# Editing a nanobody against a Variovorax DUF2591 domain-containing protein

Target sequence: MQIADLSTVALDYWVARAEGLSPVITHEGGEAACRVDSSVYSPSSDWSQGGPLVERHRIMVAWNADHWIAGANSPLDDPRDRIWSGRTALIAAMRAHVASAFGDEV

Starting nanobody, numbered sequentially along the chain: QLQLVESGGGLVQAGGSMRLSCAASRNVTLSFSGWHRQAPGKQRELVAKIVLGYIRYADSVKGRFTISRDNTKNTVYLQMNSLKVEDTAVYYCAATPINSTDRYWGQGTQVTVSS

This is the structural model for those sequences.
């Protein structure tokens, strides 16, 4: 699956994997959720969870006309100059983080 | 596949100016746009880049070279002023599309600065 297509629960799952956590996907009442240690893990939609990741991984986020973009803004010759898009700032940032761990696909 | 085509190179006298162009084959948002150069017998080096709208230059070209982008033409430019013999090289444009780790390269354009 292309990282640019990850959203919601699937994106949160791979963020947990990138963090070295042990996520599980649960289904309750037909609603999927990503959980870590029985708690809902939702860094792509919950700033209290995603914000620390943005800071720790030094993820840059910006508004680009009609969508959000994110990635590392590194010194001149840094090979990590790669940008990922998203509907929200957290989606873009979490896609960029997952891509830094796994490349274009999971 | 993204294809990049450089143009605008050639022969110029020291102190002169030249503008290089790099046209992309598709209208795609780029996370990286940049120019590298390789002089004979030397390693390829980054000259200028645009990342997230931020621009960086190698110290050797600051104040003389300007990188810019025209989104309506899918084209990145390198304006080179006050050219020196040391600027003689093959110039390559490079780009990375958004949502990708792939970097694409043009085939290069020769810039020769004579004294």

All structures and outcomes here are computed predictions, not experimental measurements.

## 1. Leu52→Ile + Arg56→Thr + Ile98→Leu

In the binder's CDR2 loop, Leu52 rests against target Met60, Ile69 and Ile83, and Arg56 against target Leu76. In CDR3, Ile98 meets target Ile83. What happens when all three change?

Result: The variant ranks better and becomes the parent sequence. Ile52 keeps target Ile69 and Ile83 but loses Met60, Thr56 has no lasting contact, and Leu98 reaches target Ile83 and Ser85. Improved nonpolar fit may outweigh a new, potentially repulsive approach of binder Arg103 to target Arg82.

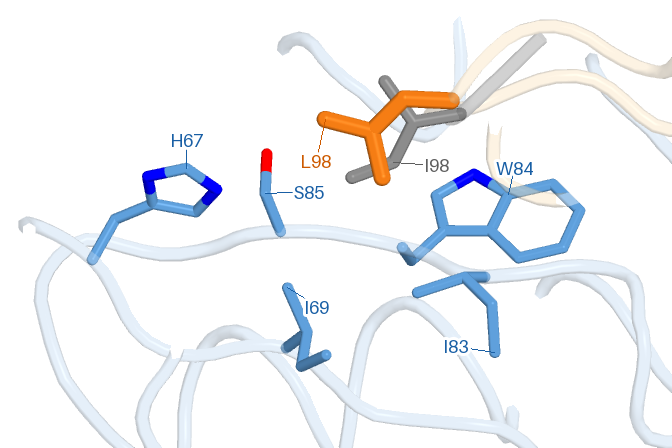
Ile98→Leu near target Ile83 and Ser85, with the old side chain gray, the new one orange and target residues blue. Throughout, dashed lines are the polar contacts of just the one model drawn; the discussion ignores those that don't recur across predictions.

## 2. Ser31→Arg + Val51→Pro + Thr101→Ile

Ser31 in CDR1 touches target Ile83 and hydrogen-bonds to the backbone of target Asp81, a residue that binder Val51 also contacts. Thr101 in CDR3 hydrogen-bonds to target Arg82 and Asp104. How do the replacements fare?

Result: The variant ranks far worse, with no reliable binding pose. Losing the Thr101 hydroxyl or constraining CDR2 with proline could contribute.

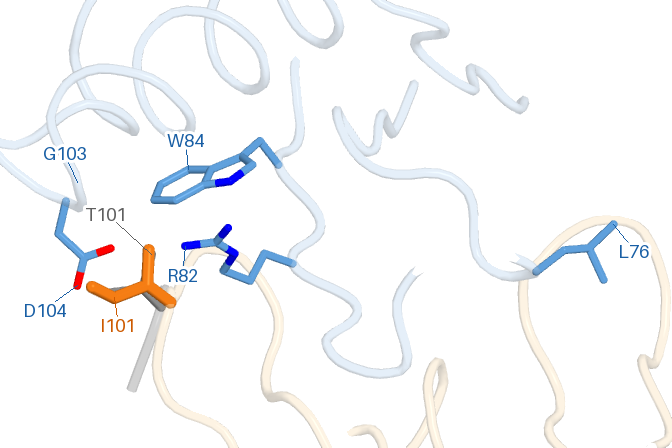
Thr101→Ile near target Arg82, Trp84 and Asp104.

## 3. Phe32→Tyr + Thr96→Ile + Asn99→Gly

Phe32 lies against target Asp81, and Thr96 grazes target Asp81 and Arg82. Asn99 in CDR3 touches target Ala4 and Trp84, pairs backbones with Ile83 and hydrogen-bonds to Ser85. What follows from editing them together?

Result: The predicted effect is strongly negative, and the binder cannot be placed confidently. Glycine removes Asn99's polar side chain, a plausible cause, though not an isolated one.

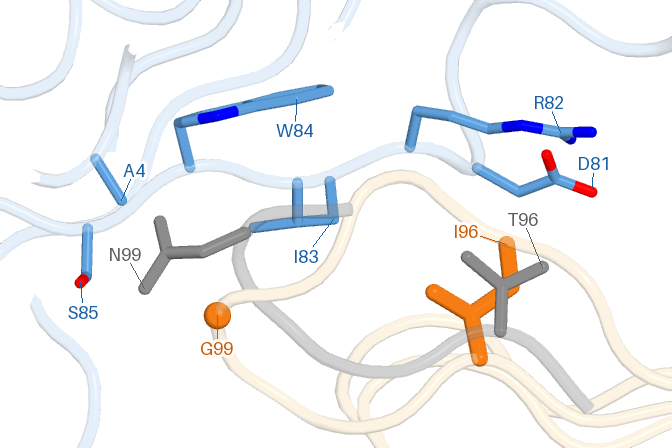
Asn99→Gly + Thr96→Ile, overlaid on the parent pose near target Asp81, Trp84 and Ser85.

## 4. Ile52→Leu

Ile52 sits against target Ile69 and Ile83. What does restoring the original leucine do?

Result: Predicted affinity decreases, although Leu52 keeps both contacts and regains target Met60. Isoleucine's shape may suit this nonpolar patch better; the contacts alone do not explain it.

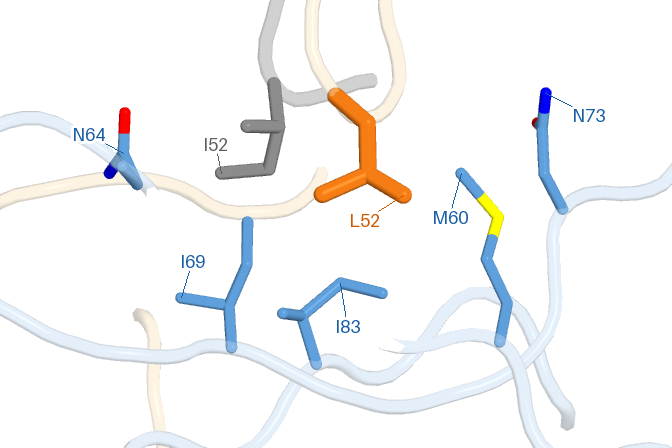
Ile52→Leu near target Met60, Ile69 and Ile83.

## 5. Thr96→Ala + Asn99→Gln + Arg103→Gln

Thr96 brushes target Asp81 and Arg82, Asn99 bonds to target Ile83 and Ser85, and Arg103 lies near the like-charged target Arg82. How does this revised CDR3 compare?

Result: It is expected to be a much weaker binder, and its pose is uncertain. Glutamine retains Asn99's amide, but its extra length may misplace the hydrogen bonds.

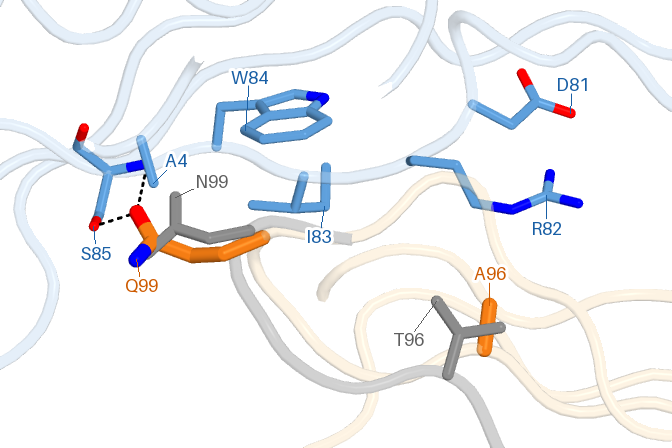
Asn99→Gln + Thr96→Ala near target Asp81, Trp84 and Ser85.

## 6. Asn99→Tyr + Ser100→Arg

Next to Asn99 and its bonds to target Ser85, binder Ser100 skims target Arg82, Ile83, Trp84 and Asp104. What if both side chains grow?

Result: The pair is predicted to destabilize the complex greatly, leaving no dependable pose. Crowding against the target's strand is one possible reason.

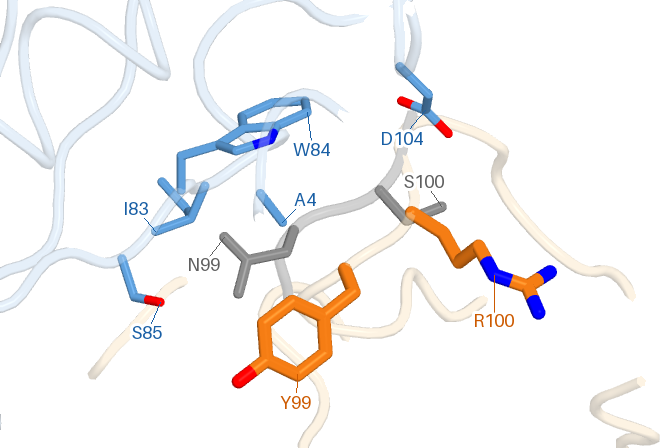
Asn99→Tyr + Ser100→Arg, overlaid on the parent pose near target Trp84, Ser85 and Asp104.

## 7. Ser31→Asn + Asn99→Thr + Arg103→Asn

Ser31 bonds to target Asp81, Asn99 to target Ile83 and Ser85, and Arg103 neighbors target Arg82. What do neutral polar replacements bring?

Result: Predicted affinity decreases sharply, and no clear pose emerges. Threonine is polar but probably cannot reproduce the geometry of Asn99's amide; the other edits may also matter.

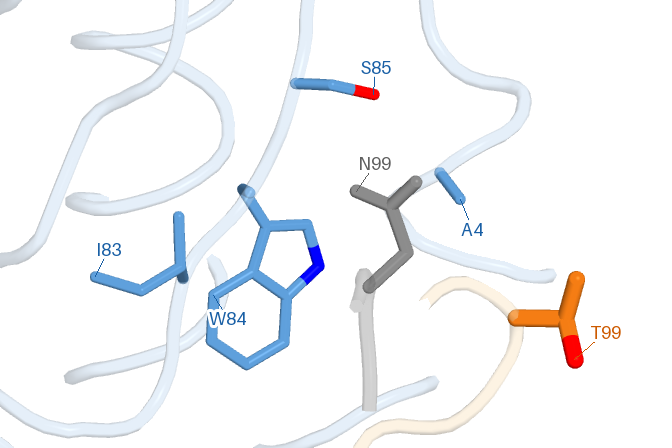
Asn99→Thr, overlaid on the parent pose near target Ala4, Trp84 and Ser85.

## 8. Val51→Asn + Thr96→Arg + Thr101→Tyr

Val51 contacts target Asp81, which binder Thr96 only grazes. Thr101 nestles among target Arg82, Trp84, Gly103 and Asp104. How do larger residues do here?

Result: The variant ranks far worse and has no trustworthy placement. Arginine could in principle pair with target Asp81, but the added bulk at binder positions 96 and 101 may not fit.

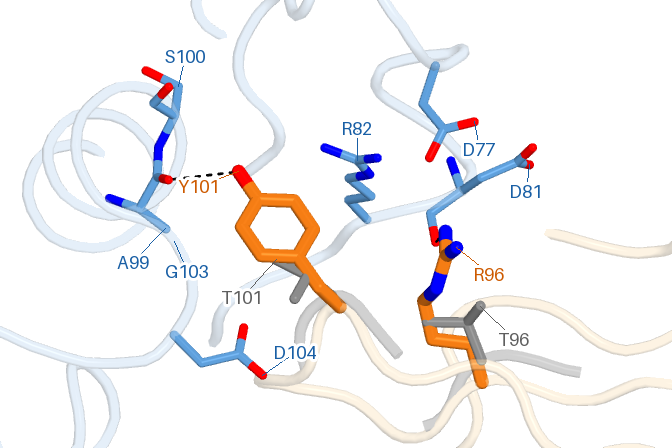
Thr101→Tyr + Thr96→Arg near target Asp81, Arg82 and Asp104.

## 9. Asn99→Tyr

Asn99 hydrogen-bonds to both the backbone and the side chain of target Ser85. What does tyrosine do as the only edit?

Result: The predicted effect is strongly negative, with the pose unresolved. This edit alone suffices for a loss like that of variant 6, suggesting that the site needs asparagine's compact amide.

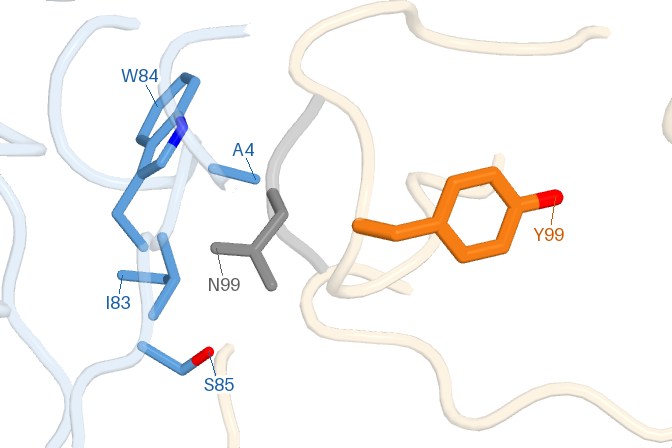
Asn99→Tyr, overlaid on the parent pose near target Ala4, Trp84 and Ser85.

## 10. Thr96→Glu + Ser100→Leu

Thr96 lightly touches target Asp81 and Arg82, while binder Ser100 skims target Arg82 through Trp84 and Asp104. What comes of adding an acid and a nonpolar side chain?

Result: A much weaker binder is expected, with no convincing pose. Glu96 may repel target Asp81, or Leu100 may disturb the loop.

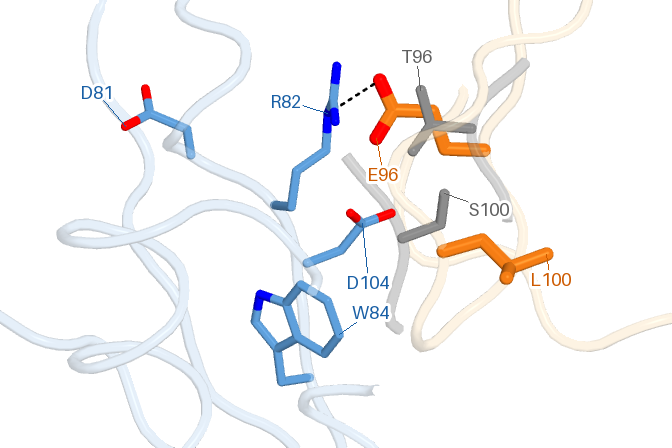
Ser100→Leu + Thr96→Glu near target Asp81, Arg82, Trp84 and Asp104.

## 11. Tyr54→Trp + Thr96→Ile

Tyr54 in CDR2 has no consistent target contact in the parent sequence, and Thr96 just reaches target Asp81 and Arg82. What does more nonpolar surface do?

Result: Predicted affinity increases, and this becomes the parent sequence. Trp54 brushes target Met60, while Ile96 settles against target Asp81 and Arg82. Closer packing probably helps, though neither edit can take sole credit. Ile96 now looks an unlikely cause of the loss in variant 3.

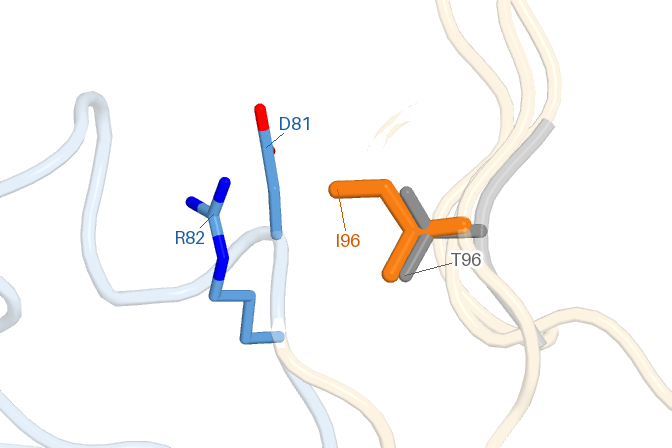
Thr96→Ile near target Asp81 and Arg82.

## 12. Val28→Ala

Val28 in CDR1 makes no sustained contact with the target. Does trimming it matter?

Result: The ranking is essentially unchanged, so the parent sequence keeps valine. Ala28 also lacks a steady partner, which likely explains the indifference.

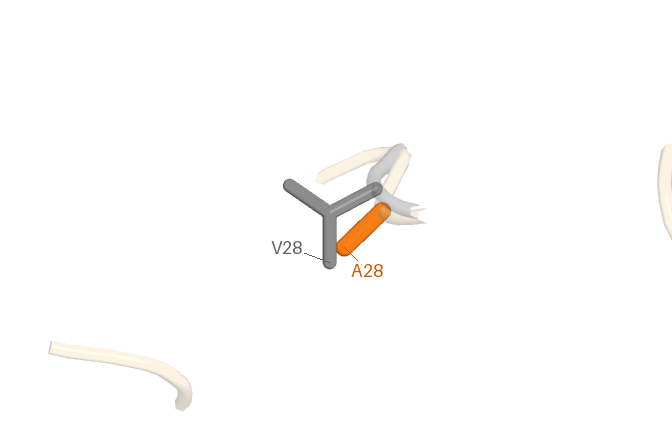
Val28→Ala, with no target residue close enough to draw.

## 13. Leu98→Thr

Leu98 leans on target Ile83. How does a smaller, polar residue compare?

Result: The edit is predicted to destabilize the complex. Thr98 scarcely reaches target Ile83, so lost hydrophobic packing is the likely cost.

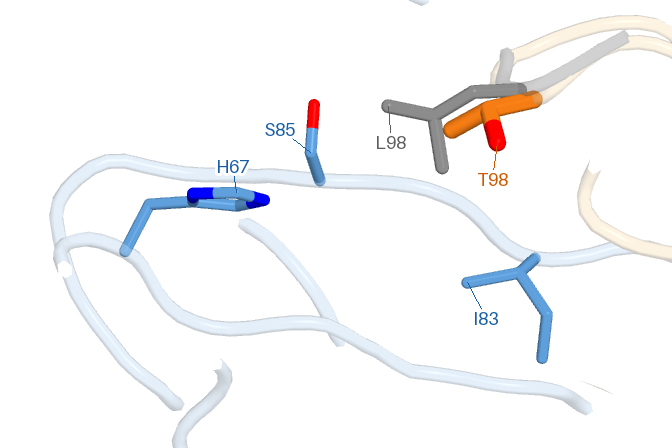
Leu98→Thr near target His67, Ile83 and Ser85.

## 14. Ser33→Met

Ser33 in CDR1 has no regular partner on the target. Does lengthening it matter?

Result: The predicted effect is positive, and Met33 enters the parent sequence. It too makes no stable target contact, so contacts do not explain the gain. It might support the neighboring binder loops.

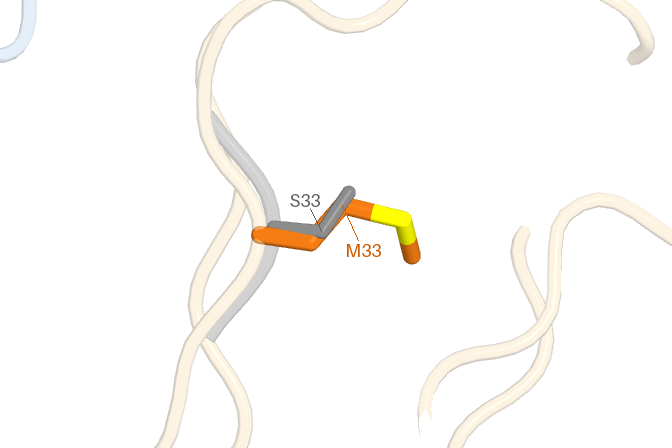
Ser33→Met, with no target residue close enough to draw.

## 15. Ser31→Leu + Phe32→Val + Val51→Pro

Ser31 now touches target Ile83, binder Phe32 touches target Asp81, and binder Val51 touches both. What happens when this cluster is reshaped?

Result: The variant ranks far worse. Leu31 loses steady contact, Val32 meets target Ile83 instead of Asp81, and Pro51 only grazes target Asn73. Together, the edits appear to undo the packing around target Asp81.

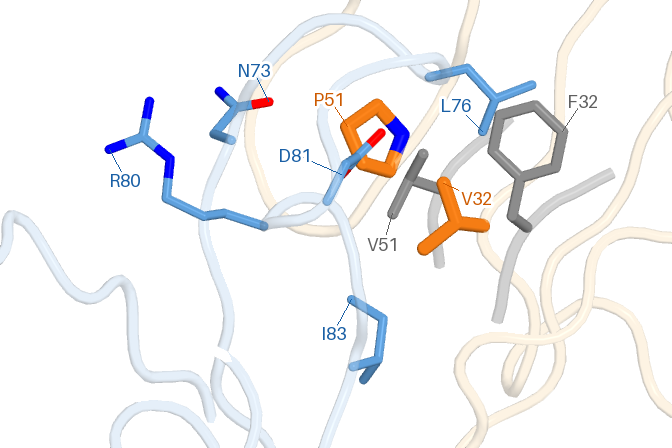
Val51→Pro + Phe32→Val near target Asn73, Asp81 and Ile83.

## 16. Ser31→Asp + Ile96→Arg

Ser31 rests on target Ile83, and binder Ile96 on target Asp81 and Arg82. What do charges at these positions do?

Result: Predicted affinity decreases greatly, and the pose shifts. Asp31 has no lasting contact. Arg96 forms a salt bridge with target Asp77 and bonds to the backbone of Asp78, but approaches the positive Arg82. Binder Lys49 loses its salt bridge to target Asp78, while binder Val51 and Ile52 lose target Asp81 and Ile83, respectively. New contacts, including some by binder Leu30 and Phe32, apparently cannot compensate.

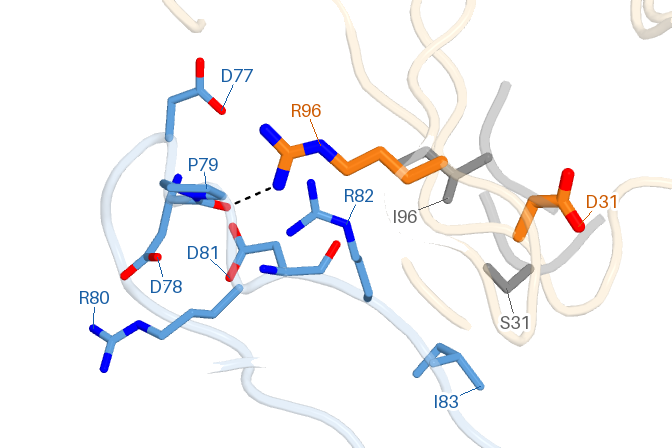
Ile96→Arg + Ser31→Asp near target Asp77, Asp78, Asp81 and Arg82.

## 17. Met33→Ser + Asn99→Gly

Met33 has no steady target partner, whereas Asn99 engages target Ala4, Ile83, Trp84 and Ser85. What if both shrink?

Result: The variant is expected to be a much weaker binder. Gly99 retains only the backbone hydrogen bond with target Ile83. The lost contacts probably add to the cost of giving up Met33.

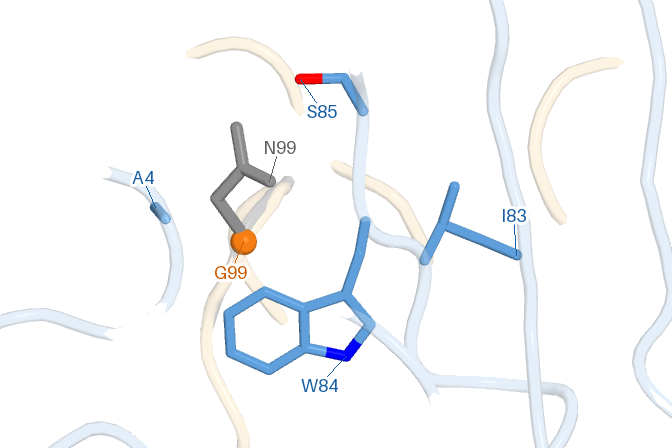
Asn99→Gly near target Ala4, Ile83, Trp84 and Ser85.

## What this target wants from a binder

Variant 14 is the best overall and ranks far better than the start, with a confidently predicted interface. It carries Ser33→Met + Leu52→Ile + Tyr54→Trp + Arg56→Thr + Thr96→Ile + Ile98→Leu.

Final sequence: QLQLVESGGGLVQAGGSMRLSCAASRNVTLSFMGWHRQAPGKQRELVAKIVIGWITYADSVKGRFTISRDNTKNTVYLQMNSLKVEDTAVYYCAAIPLNSTDRYWGQGTQVTVSS

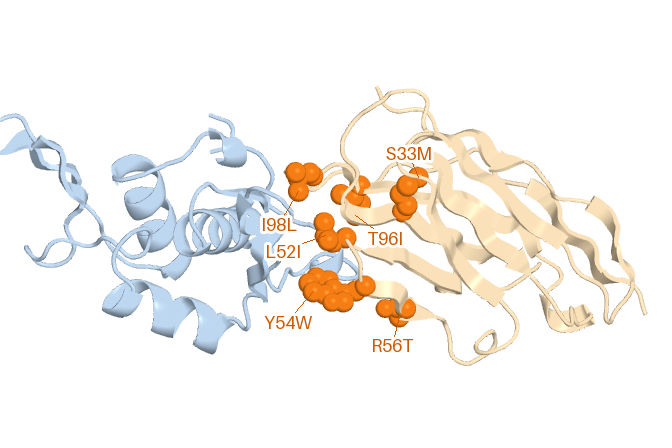
The final complex, with the target pale blue, the binder pale orange and side chains that differ from the start as orange spheres.

The predictions favor compact hydrogen-bonding residues in CDR3: Asn99 against target Ile83 through Ser85, and Thr101 against target Arg82 and Asp104. Every variant replacing either ranks far worse, although only Asn99→Tyr is tested alone.

They also favor nonpolar packing, with binder Ile52 and Leu98 on target Ile83, and binder Phe32, Val51 and Ile96 around target Asp81. Binder Lys49 and Arg103 supply positive partners for the target's acidic patch of Asp77, Asp78 and Asp81. Binder Met33 is favored without steady target contact.

The predictions disfavor leucine at binder position 52 and threonine at 98. On evidence from combined edits only, they also argue against charge at 96, proline at 51, and larger replacements for binder Ser31 or Ser100.